Q: What surface of the target does this nanobody cover?

A: A mostly helical face of an EF-hand domain-containing protein from the oyster Crassostrea gigas, along with neighbouring loops. It mixes hydrophobic and acidic side chains.

Q: Here is the target: MARSDETQKVWKEAFSSQDDDSDGLISVGKLETLLKSIGCNPSEEDVQKVISKSNKTVDDKIDFDEFALMMDTYEQIQVEEMMLQTFRVVDQDGDGFISAQELQSAMSDMGENVTEEEVKTMIESADLDLDGQINFKEFLRVMLYKV

And the starting nanobody: EVQLVESGGGLVQPGGSLRLSCAASGRTSSLFAMAWFRQAPGQEREFVAGIKLLVGFTLYADSVRGRFTNSRDNSKNTLYLQMNSLRAEDTAVYYCAAILWGNIYADYDPDNMDYWGQGTLVTVSS

Computed backbone of the complex, before any changes:
Amino acid sequence: MARSDETQKVWKEAFSSQDDDSDGLISVGKLETLLKSIGCNPSEEDVQKVISKSNKTVDDKIDFDEFALMMDTYEQIQVEEMMLQTFRVVDQDGDGFISAQELQSAMSDMGENVTEEEVKTMIESADLDLDGQINFKEFLRVMLYKV
Amino acid sequence: EVQLVESGGGLVQPGGSLRLSCAASGRTSSLFAMAWFRQAPGQEREFVAGIKLLVGFTLYADSVRGRFTNSRDNSKNTLYLQMNSLRAEDTAVYYCAAILWGNIYADYDPDNMDYWGQGTLVTVSS
């Protein structure tokens, strides 16, 4: 999904504030400072995950487009970690699968009022073909995209 | 369900400050983002400031950047808007709004908000 004009302005201002020599590039080592300036409270571990997942090192230089992708990566990592923690709580026997009933409970905890029958229909949709059970990838799709 | 209740509005002189609060209750774990909008008489509701609750990404409209600050308490149930250096054009009813986890790709367009508060009036006049 395309970024809004307001988002691009905020991120561009943050990026430009760290572009000390005005060459359109910043050190990856400034990522934590940039995240904080945008309102995040990242841990060092979170910053290292973004750098590693982007195939970068702290000594690399990045332009604004690369920075914006790293910001998207940061959000994606945080969302997936949150969903994984939720999945693990719901997956009581730890076998990597949850039942329709467990999914219904998780959706209710996230504010969705769905019946078990509606949940079974979600599981039966094109991307959720397990025999009444779903893995983490399918869980993530249901919780975030309701498909 | 989620309920949003704004407070902190009032009458203030130009250059003054106010702090608005939005208390969220109900199934607040379902919230992905919260935002402030405002509506002046004869105008459409406009975005003021927003925050993605998990990651902390904060966004401001150009007209308020540098003067208004979003924040939340540690419980993540209350969103604050600190409004400094207030101007007459900041006069409006301010609304709290929220986006659910199922709508994480929505922008801060009024049509994309899942919940709205009732609003709190801010009047800036000399």

How are designs judged?

A: Structures and outcomes alike are computed, with each verdict resting on how a predicted interface is rated rather than on measured binding. Every design is compared with the parent, the best so far. Edits are always in the nanobody, and numbering runs sequentially along each chain, without an antibody scheme.

Q: What happens with Phe57Asn in CDR2 and Tyr105Arg in CDR3?

A: The design underperforms in silico and has no reliable pose. In the parent, Phe57 nestles among the target's Trp11, Ile38, Cys40, Met71, Tyr74 and Glu75, while Tyr105 meets the target's Met1. Small, polar asparagine seems ill suited to that largely hydrophobic pocket, though either edit could be responsible.

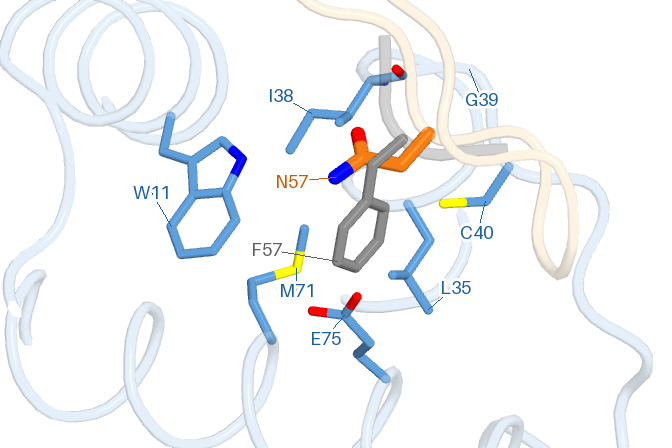
Phe57Asn laid onto the parent's pose near Trp11, Ile38 and Met71, with the old side chain gray, the new one orange and target residues blue. Each close-up shows one of several predicted models, with close polar atoms joined by dashes; the text counts only contacts that most of the models share.

Q: And Gly56Asp with Phe57Trp, both in CDR2?

A: This pair also underperforms, and its placement is uncertain. Gly56 lies lightly against the target's Ile38, Gly39 and Cys40, where a side chain may lack room. Tryptophan remains aromatic but could be too bulky for the pocket.

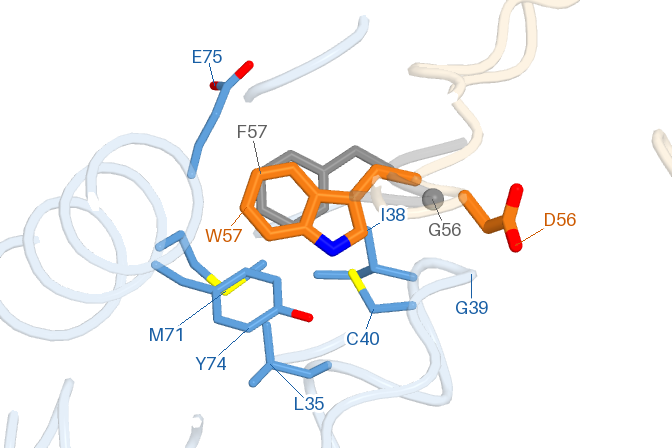
Gly56Asp and Phe57Trp overlaid on the parent's pose, with target Ile38, Cys40 and Tyr74.

Q: How about Gly56Arg with Phe57Leu?

A: The parent outperforms it. Leucine keeps position 57 hydrophobic but loses the flat ring, and arginine adds bulk beside the target's loop. Without a trustworthy pose, neither explanation can be confirmed.

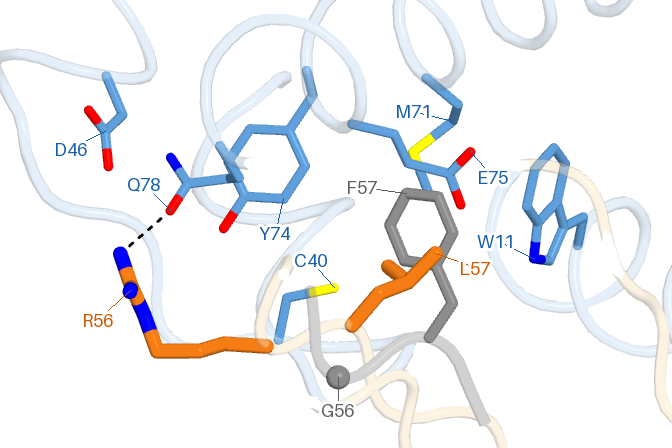
Gly56Arg and Phe57Leu, with target Trp11, Cys40 and Tyr74.

Q: What about Arg27Gly in CDR1, plus Phe57Arg?

A: It underperforms, with no dependable binding arrangement. Arg27 only grazes the target's Ser108 and Asp109, so the likelier cost is putting a charge into the pocket that held Phe57.

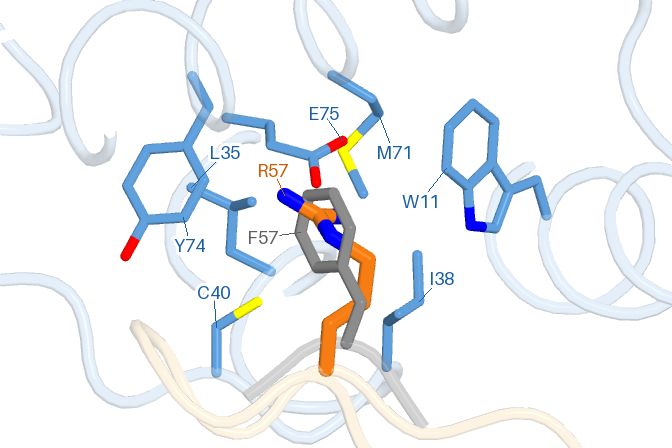
Phe57Arg superimposed on the parent's pose, among target Trp11, Ile38 and Met71.

Q: How does Ser29Ile in CDR1 fare with Phe57Gly?

A: In silico it underperforms, and the model cannot place it confidently. Ser29 has only a faint contact with the target's Met110 to lose, whereas glycine at 57 would leave the pocket empty.

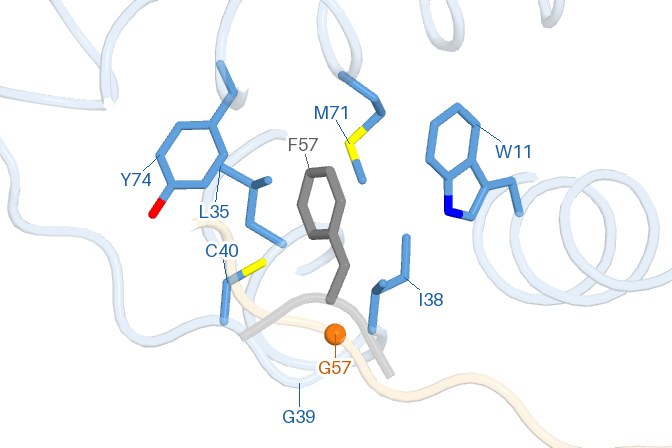
Phe57Gly laid onto the parent's pose, with target Trp11, Ile38 and Tyr74.

Q: And Phe32Tyr in CDR1 with Phe57Tyr?

A: These edits underperform too, leaving the pose unresolved. Each adds just a hydroxyl, one near the target's Glu75, which Phe32 skims, and one in the pocket. Burying an unpartnered hydroxyl could be costly, but the two effects cannot be separated.

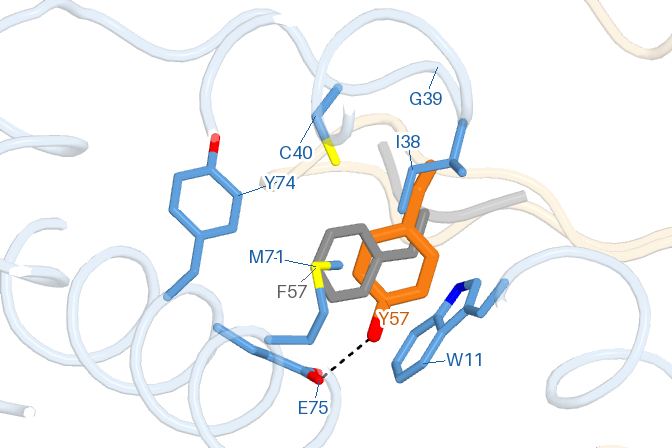
Phe57Tyr, with target Trp11, Met71 and Tyr74.

Q: What comes of Arg27Lys with Tyr105Arg?

A: This design outperforms the parent in silico and replaces it. Lys27 forms a salt bridge with the target's Asp109, which arginine only brushed. Arg105 gives up the Met1 contact and finds no stable partner. The bridge is a plausible source of the gain, although it isn't isolated. Since Arg105 is tolerated here, Phe57Asn looks the likelier culprit in the first design.

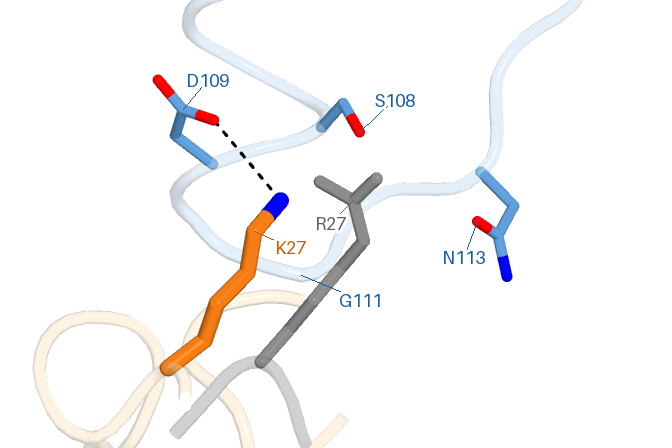
Arg27Lys, with target Ser108 and Asp109.

Q: What about Lys27Arg with Trp101Lys in CDR3?

A: It underperforms by a wide margin and has no credible pose. The parent's Trp101 covers the target's Val79, Met82, Met83 and Met110, a hydrophobic patch that should suit charged lysine poorly. Reverting position 27 may also cost the salt bridge, but the starting design held a pose with arginine there.

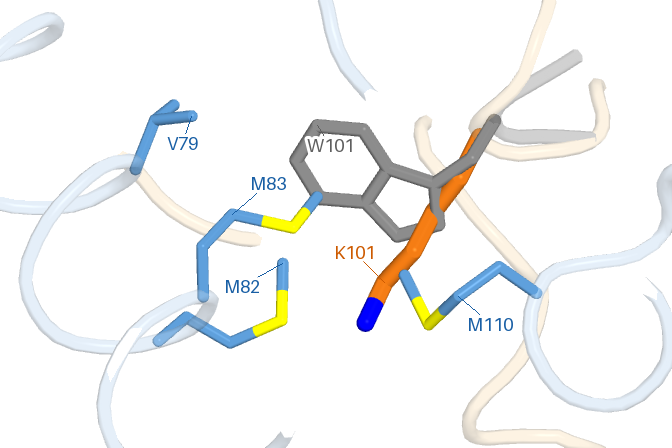
Trp101Lys overlaid on the parent's pose, facing target Val79, Met82, Met83 and Met110.

Q: And Phe32Trp with Leu54Tyr in CDR2?

A: Together they outperform the parent, and both are carried forward. Trp32 rests against the target's Glu75 and Val79, where phenylalanine hardly reached Glu75. Tyr54 keeps leucine's contacts with target Gln78 and Met82 but releases Val79, which the binder's Ile104 now also meets. The larger rings may cover this helix more fully.

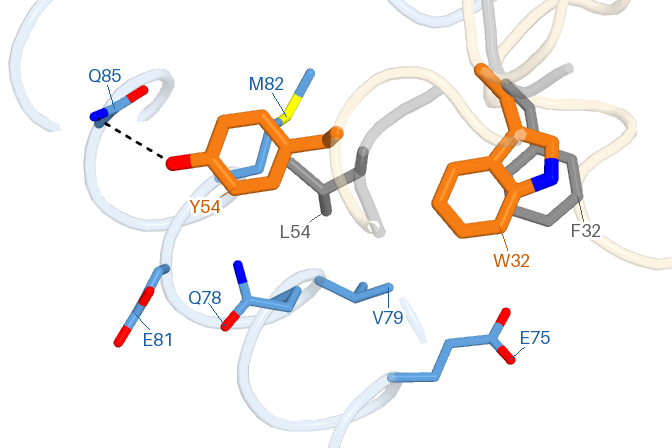
Phe32Trp and Leu54Tyr, with target Glu75, Gln78, Val79 and Met82.

Q: How do Ser30Thr in CDR1 and Gly56Ser fare?

A: They underperform badly, and no convincing pose emerges. Ser30 sits lightly by the target's Asp109, and Gly56 by its Ile38–Cys40 stretch. Both edits add little bulk, so one site may be tight, or the loop may need glycine's backbone freedom.

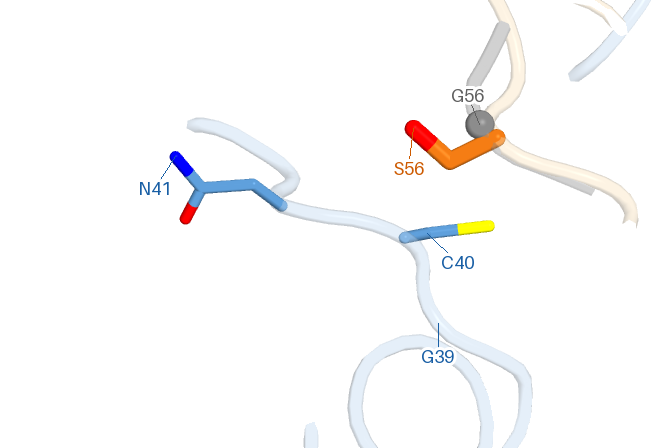
Gly56Ser, beside target Gly39, Cys40 and Asn41.

Q: What about Leu100Val and Trp101Leu, both in CDR3?

A: The design underperforms. Leu101 retains the target's Met110 but loses tryptophan's contacts with Val79, Met82 and Met83, plus a backbone hydrogen bond to Met110. Val100 merely grazes that methionine, whereas Leu100 lay against target Gly111, and the binder's Ile104 leaves Val79. Leucine appears too small to span the patch.

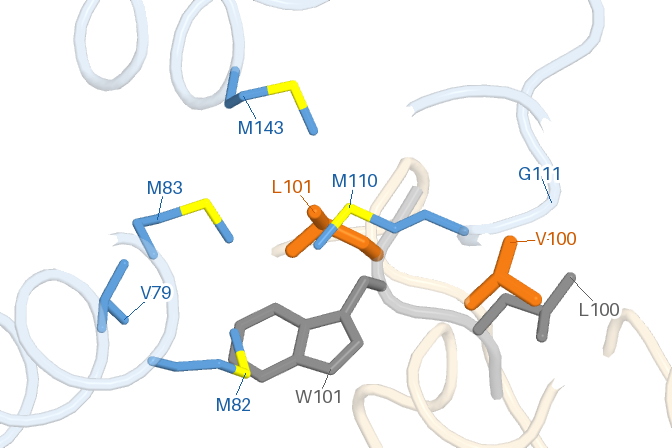
Leu100Val and Trp101Leu, with target Val79, Met82, Met110 and Gly111.

Q: And Ser30Asp with Arg105Gln?

A: This one heavily underperforms, with no reliable placement. Arg105 has no lasting target contact to lose, so suspicion falls on Asp30, which would bring a negative charge near the target's Asp109. Neutral threonine also featured in a poor design, so size may matter too.

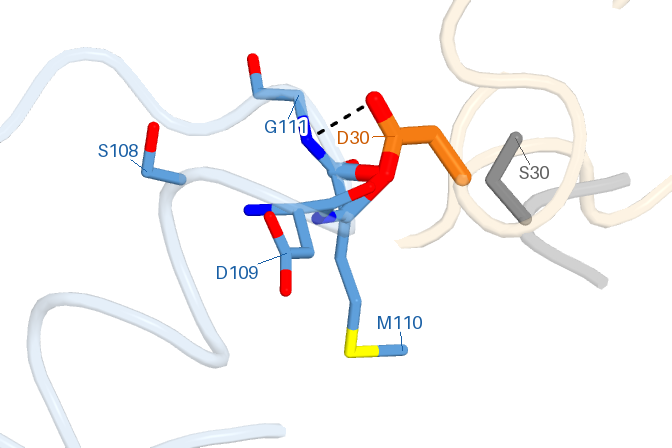
Ser30Asp, near target Asp109 and Met110.

Q: What happens with Leu100Ile and Ile104Met in CDR3?

A: The pair outperforms the parent and takes its place. Local contacts don't explain this, since position 100 loosens against the target's Gly111 and position 104 against its Val79. CDR1 changes, however. Lys27 trades its salt bridge for packing and hydrogen bonding with target Ser108, and Ser29 hydrogen-bonds to the backbone of target Asp109. The benefit may be indirect.

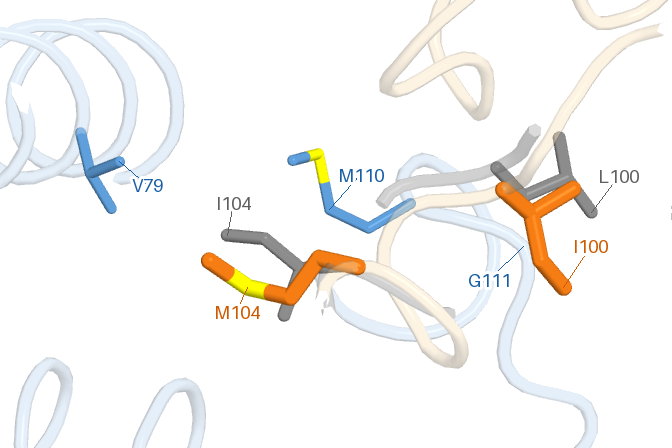
Leu100Ile and Ile104Met, with target Val79, Met110 and Gly111.

Q: How about Lys27Arg with Gly102Arg in CDR3?

A: It performs on a par with the parent, which is retained. Arg27 keeps the target's Ser108 and adds a hydrogen bond to Asn113. Where glycine made only glancing contacts, Arg102 forms a salt bridge with target Glu112 and bonds to the Met143 backbone. However, the binder's Ser29 and Ser30 lose their hydrogen bonds to the Asp109 backbone, so gains and losses may cancel.

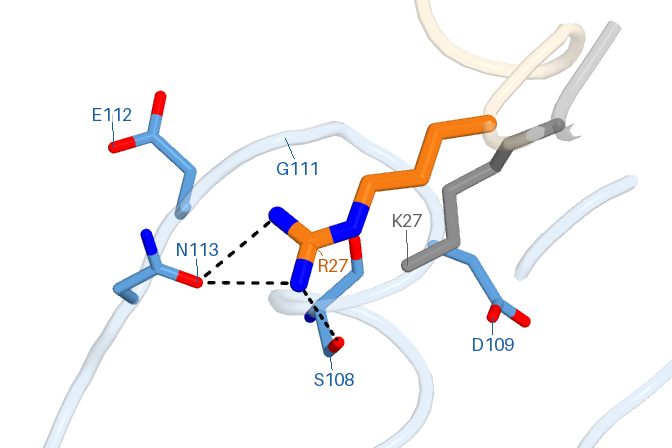
Lys27Arg, with target Ser108, Asp109 and Asn113.

Q: And Ser29Pro with Phe57Asp?

A: The result underperforms by far. Asp57 only skims the pocket and loses the target's Met71, Tyr74 and Glu75, as might be expected of a short, charged side chain. Proline, lacking both a hydroxyl and a backbone NH, drops Ser29's hydrogen bond to target Asp109. The binder's Arg65 also loses its salt bridge with target Glu13.

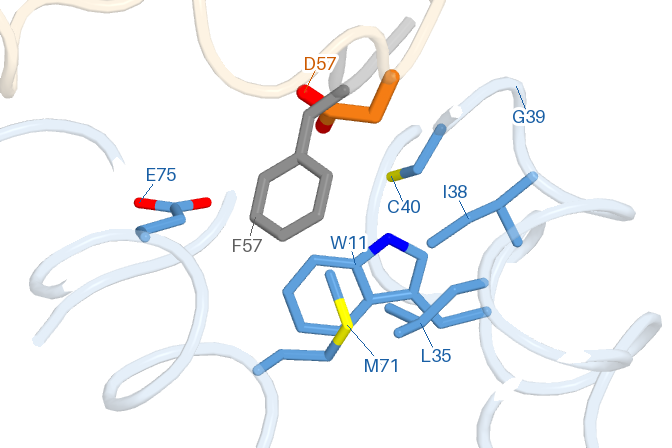
Phe57Asp, with target Trp11, Ile38 and Cys40.

Q: What about Phe57Met with Arg105Trp?

A: The parent outperforms it by a large margin. Met57 still meets the target's Trp11, Ile38, Cys40 and Glu75 but misses Met71 and Tyr74, suggesting that a flexible chain cannot fill the pocket as the ring does. Trp105 reaches target Met1, where arginine only grazed Leu144. Elsewhere, the binder's Lys27 and Val55 lose packing against Ser108 and Gln78, respectively.

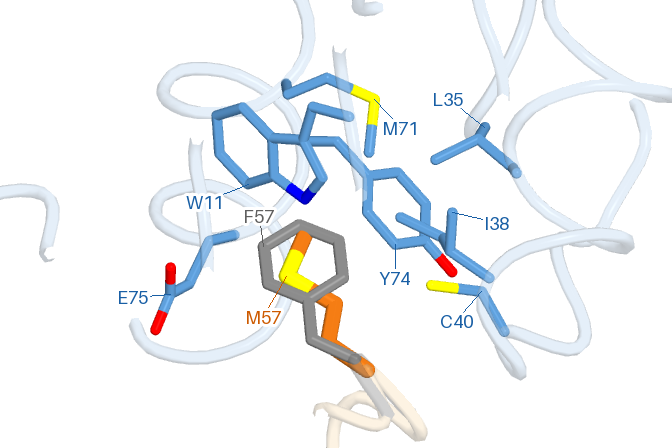
Phe57Met, among target Trp11, Ile38, Met71 and Tyr74.

Q: And Lys27Tyr with Ser30Asn?

A: In silico, this design greatly underperforms. Tyr27 shifts from the target's Ser108 to Asp109. Asn30 loses serine's backbone hydrogen bond to Asp109 and its close fit against Met110, and the binder's Ser29 lets go as well. Tyr54 gains contacts with target Glu75 and Val79, apparently too little to offset the disturbed CDR1.

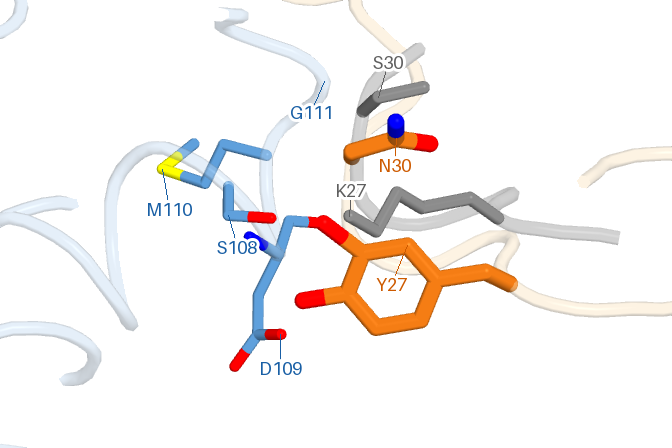
Lys27Tyr and Ser30Asn, with target Ser108, Asp109 and Met110.

Q: Which design is best overall?

A: The one carrying Arg27Lys, Phe32Trp, Leu54Tyr, Leu100Ile, Ile104Met and Tyr105Arg. It far outperforms the start in silico, though its predicted interface is only moderately confident.

Its sequence is: EVQLVESGGGLVQPGGSLRLSCAASGKTSSLWAMAWFRQAPGQEREFVAGIKLYVGFTLYADSVRGRFTNSRDNSKNTLYLQMNSLRAEDTAVYYCAAIIWGNMRADYDPDNMDYWGQGTLVTVSS

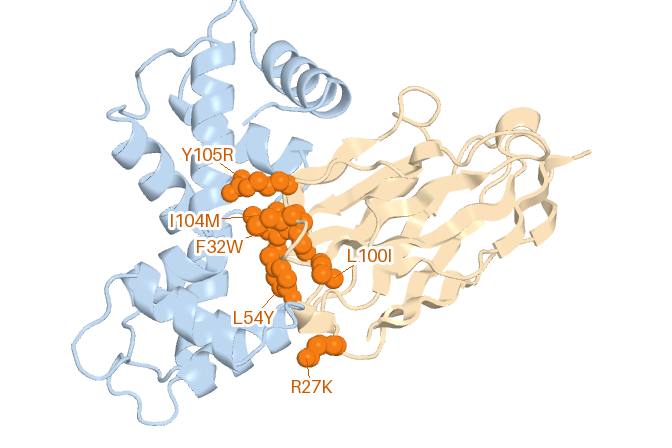
The final complex, with the target pale blue, the binder pale orange and side chains that differ from the start as orange spheres.

Q: So what does this target want from a binder?

A: The predictions favor phenylalanine at 57, in the pocket around the target's Trp11, Ile38, Met71 and Tyr74, and tryptophan at 101, across its Val79, Met82, Met83 and Met110. Every design replacing either underperforms. Aromatic Trp32 and Tyr54 suit the helix running from target Glu75 to Met82.

Polar contacts surround this core. Lys27, Ser29 and Ser30 hydrogen-bond to the target's Ser108 and Asp109, and Thr58 pairs with the backbone of its Ile38. The binder's Lys52, Asp62 and Arg65 form salt bridges with Glu75, Lys9 and Glu13, respectively.

The predictions argue against putting charge or smaller side chains into either hydrophobic site, and against enlarging Ser30 or Gly56. Because all edits come in pairs, these single-position preferences remain inferences.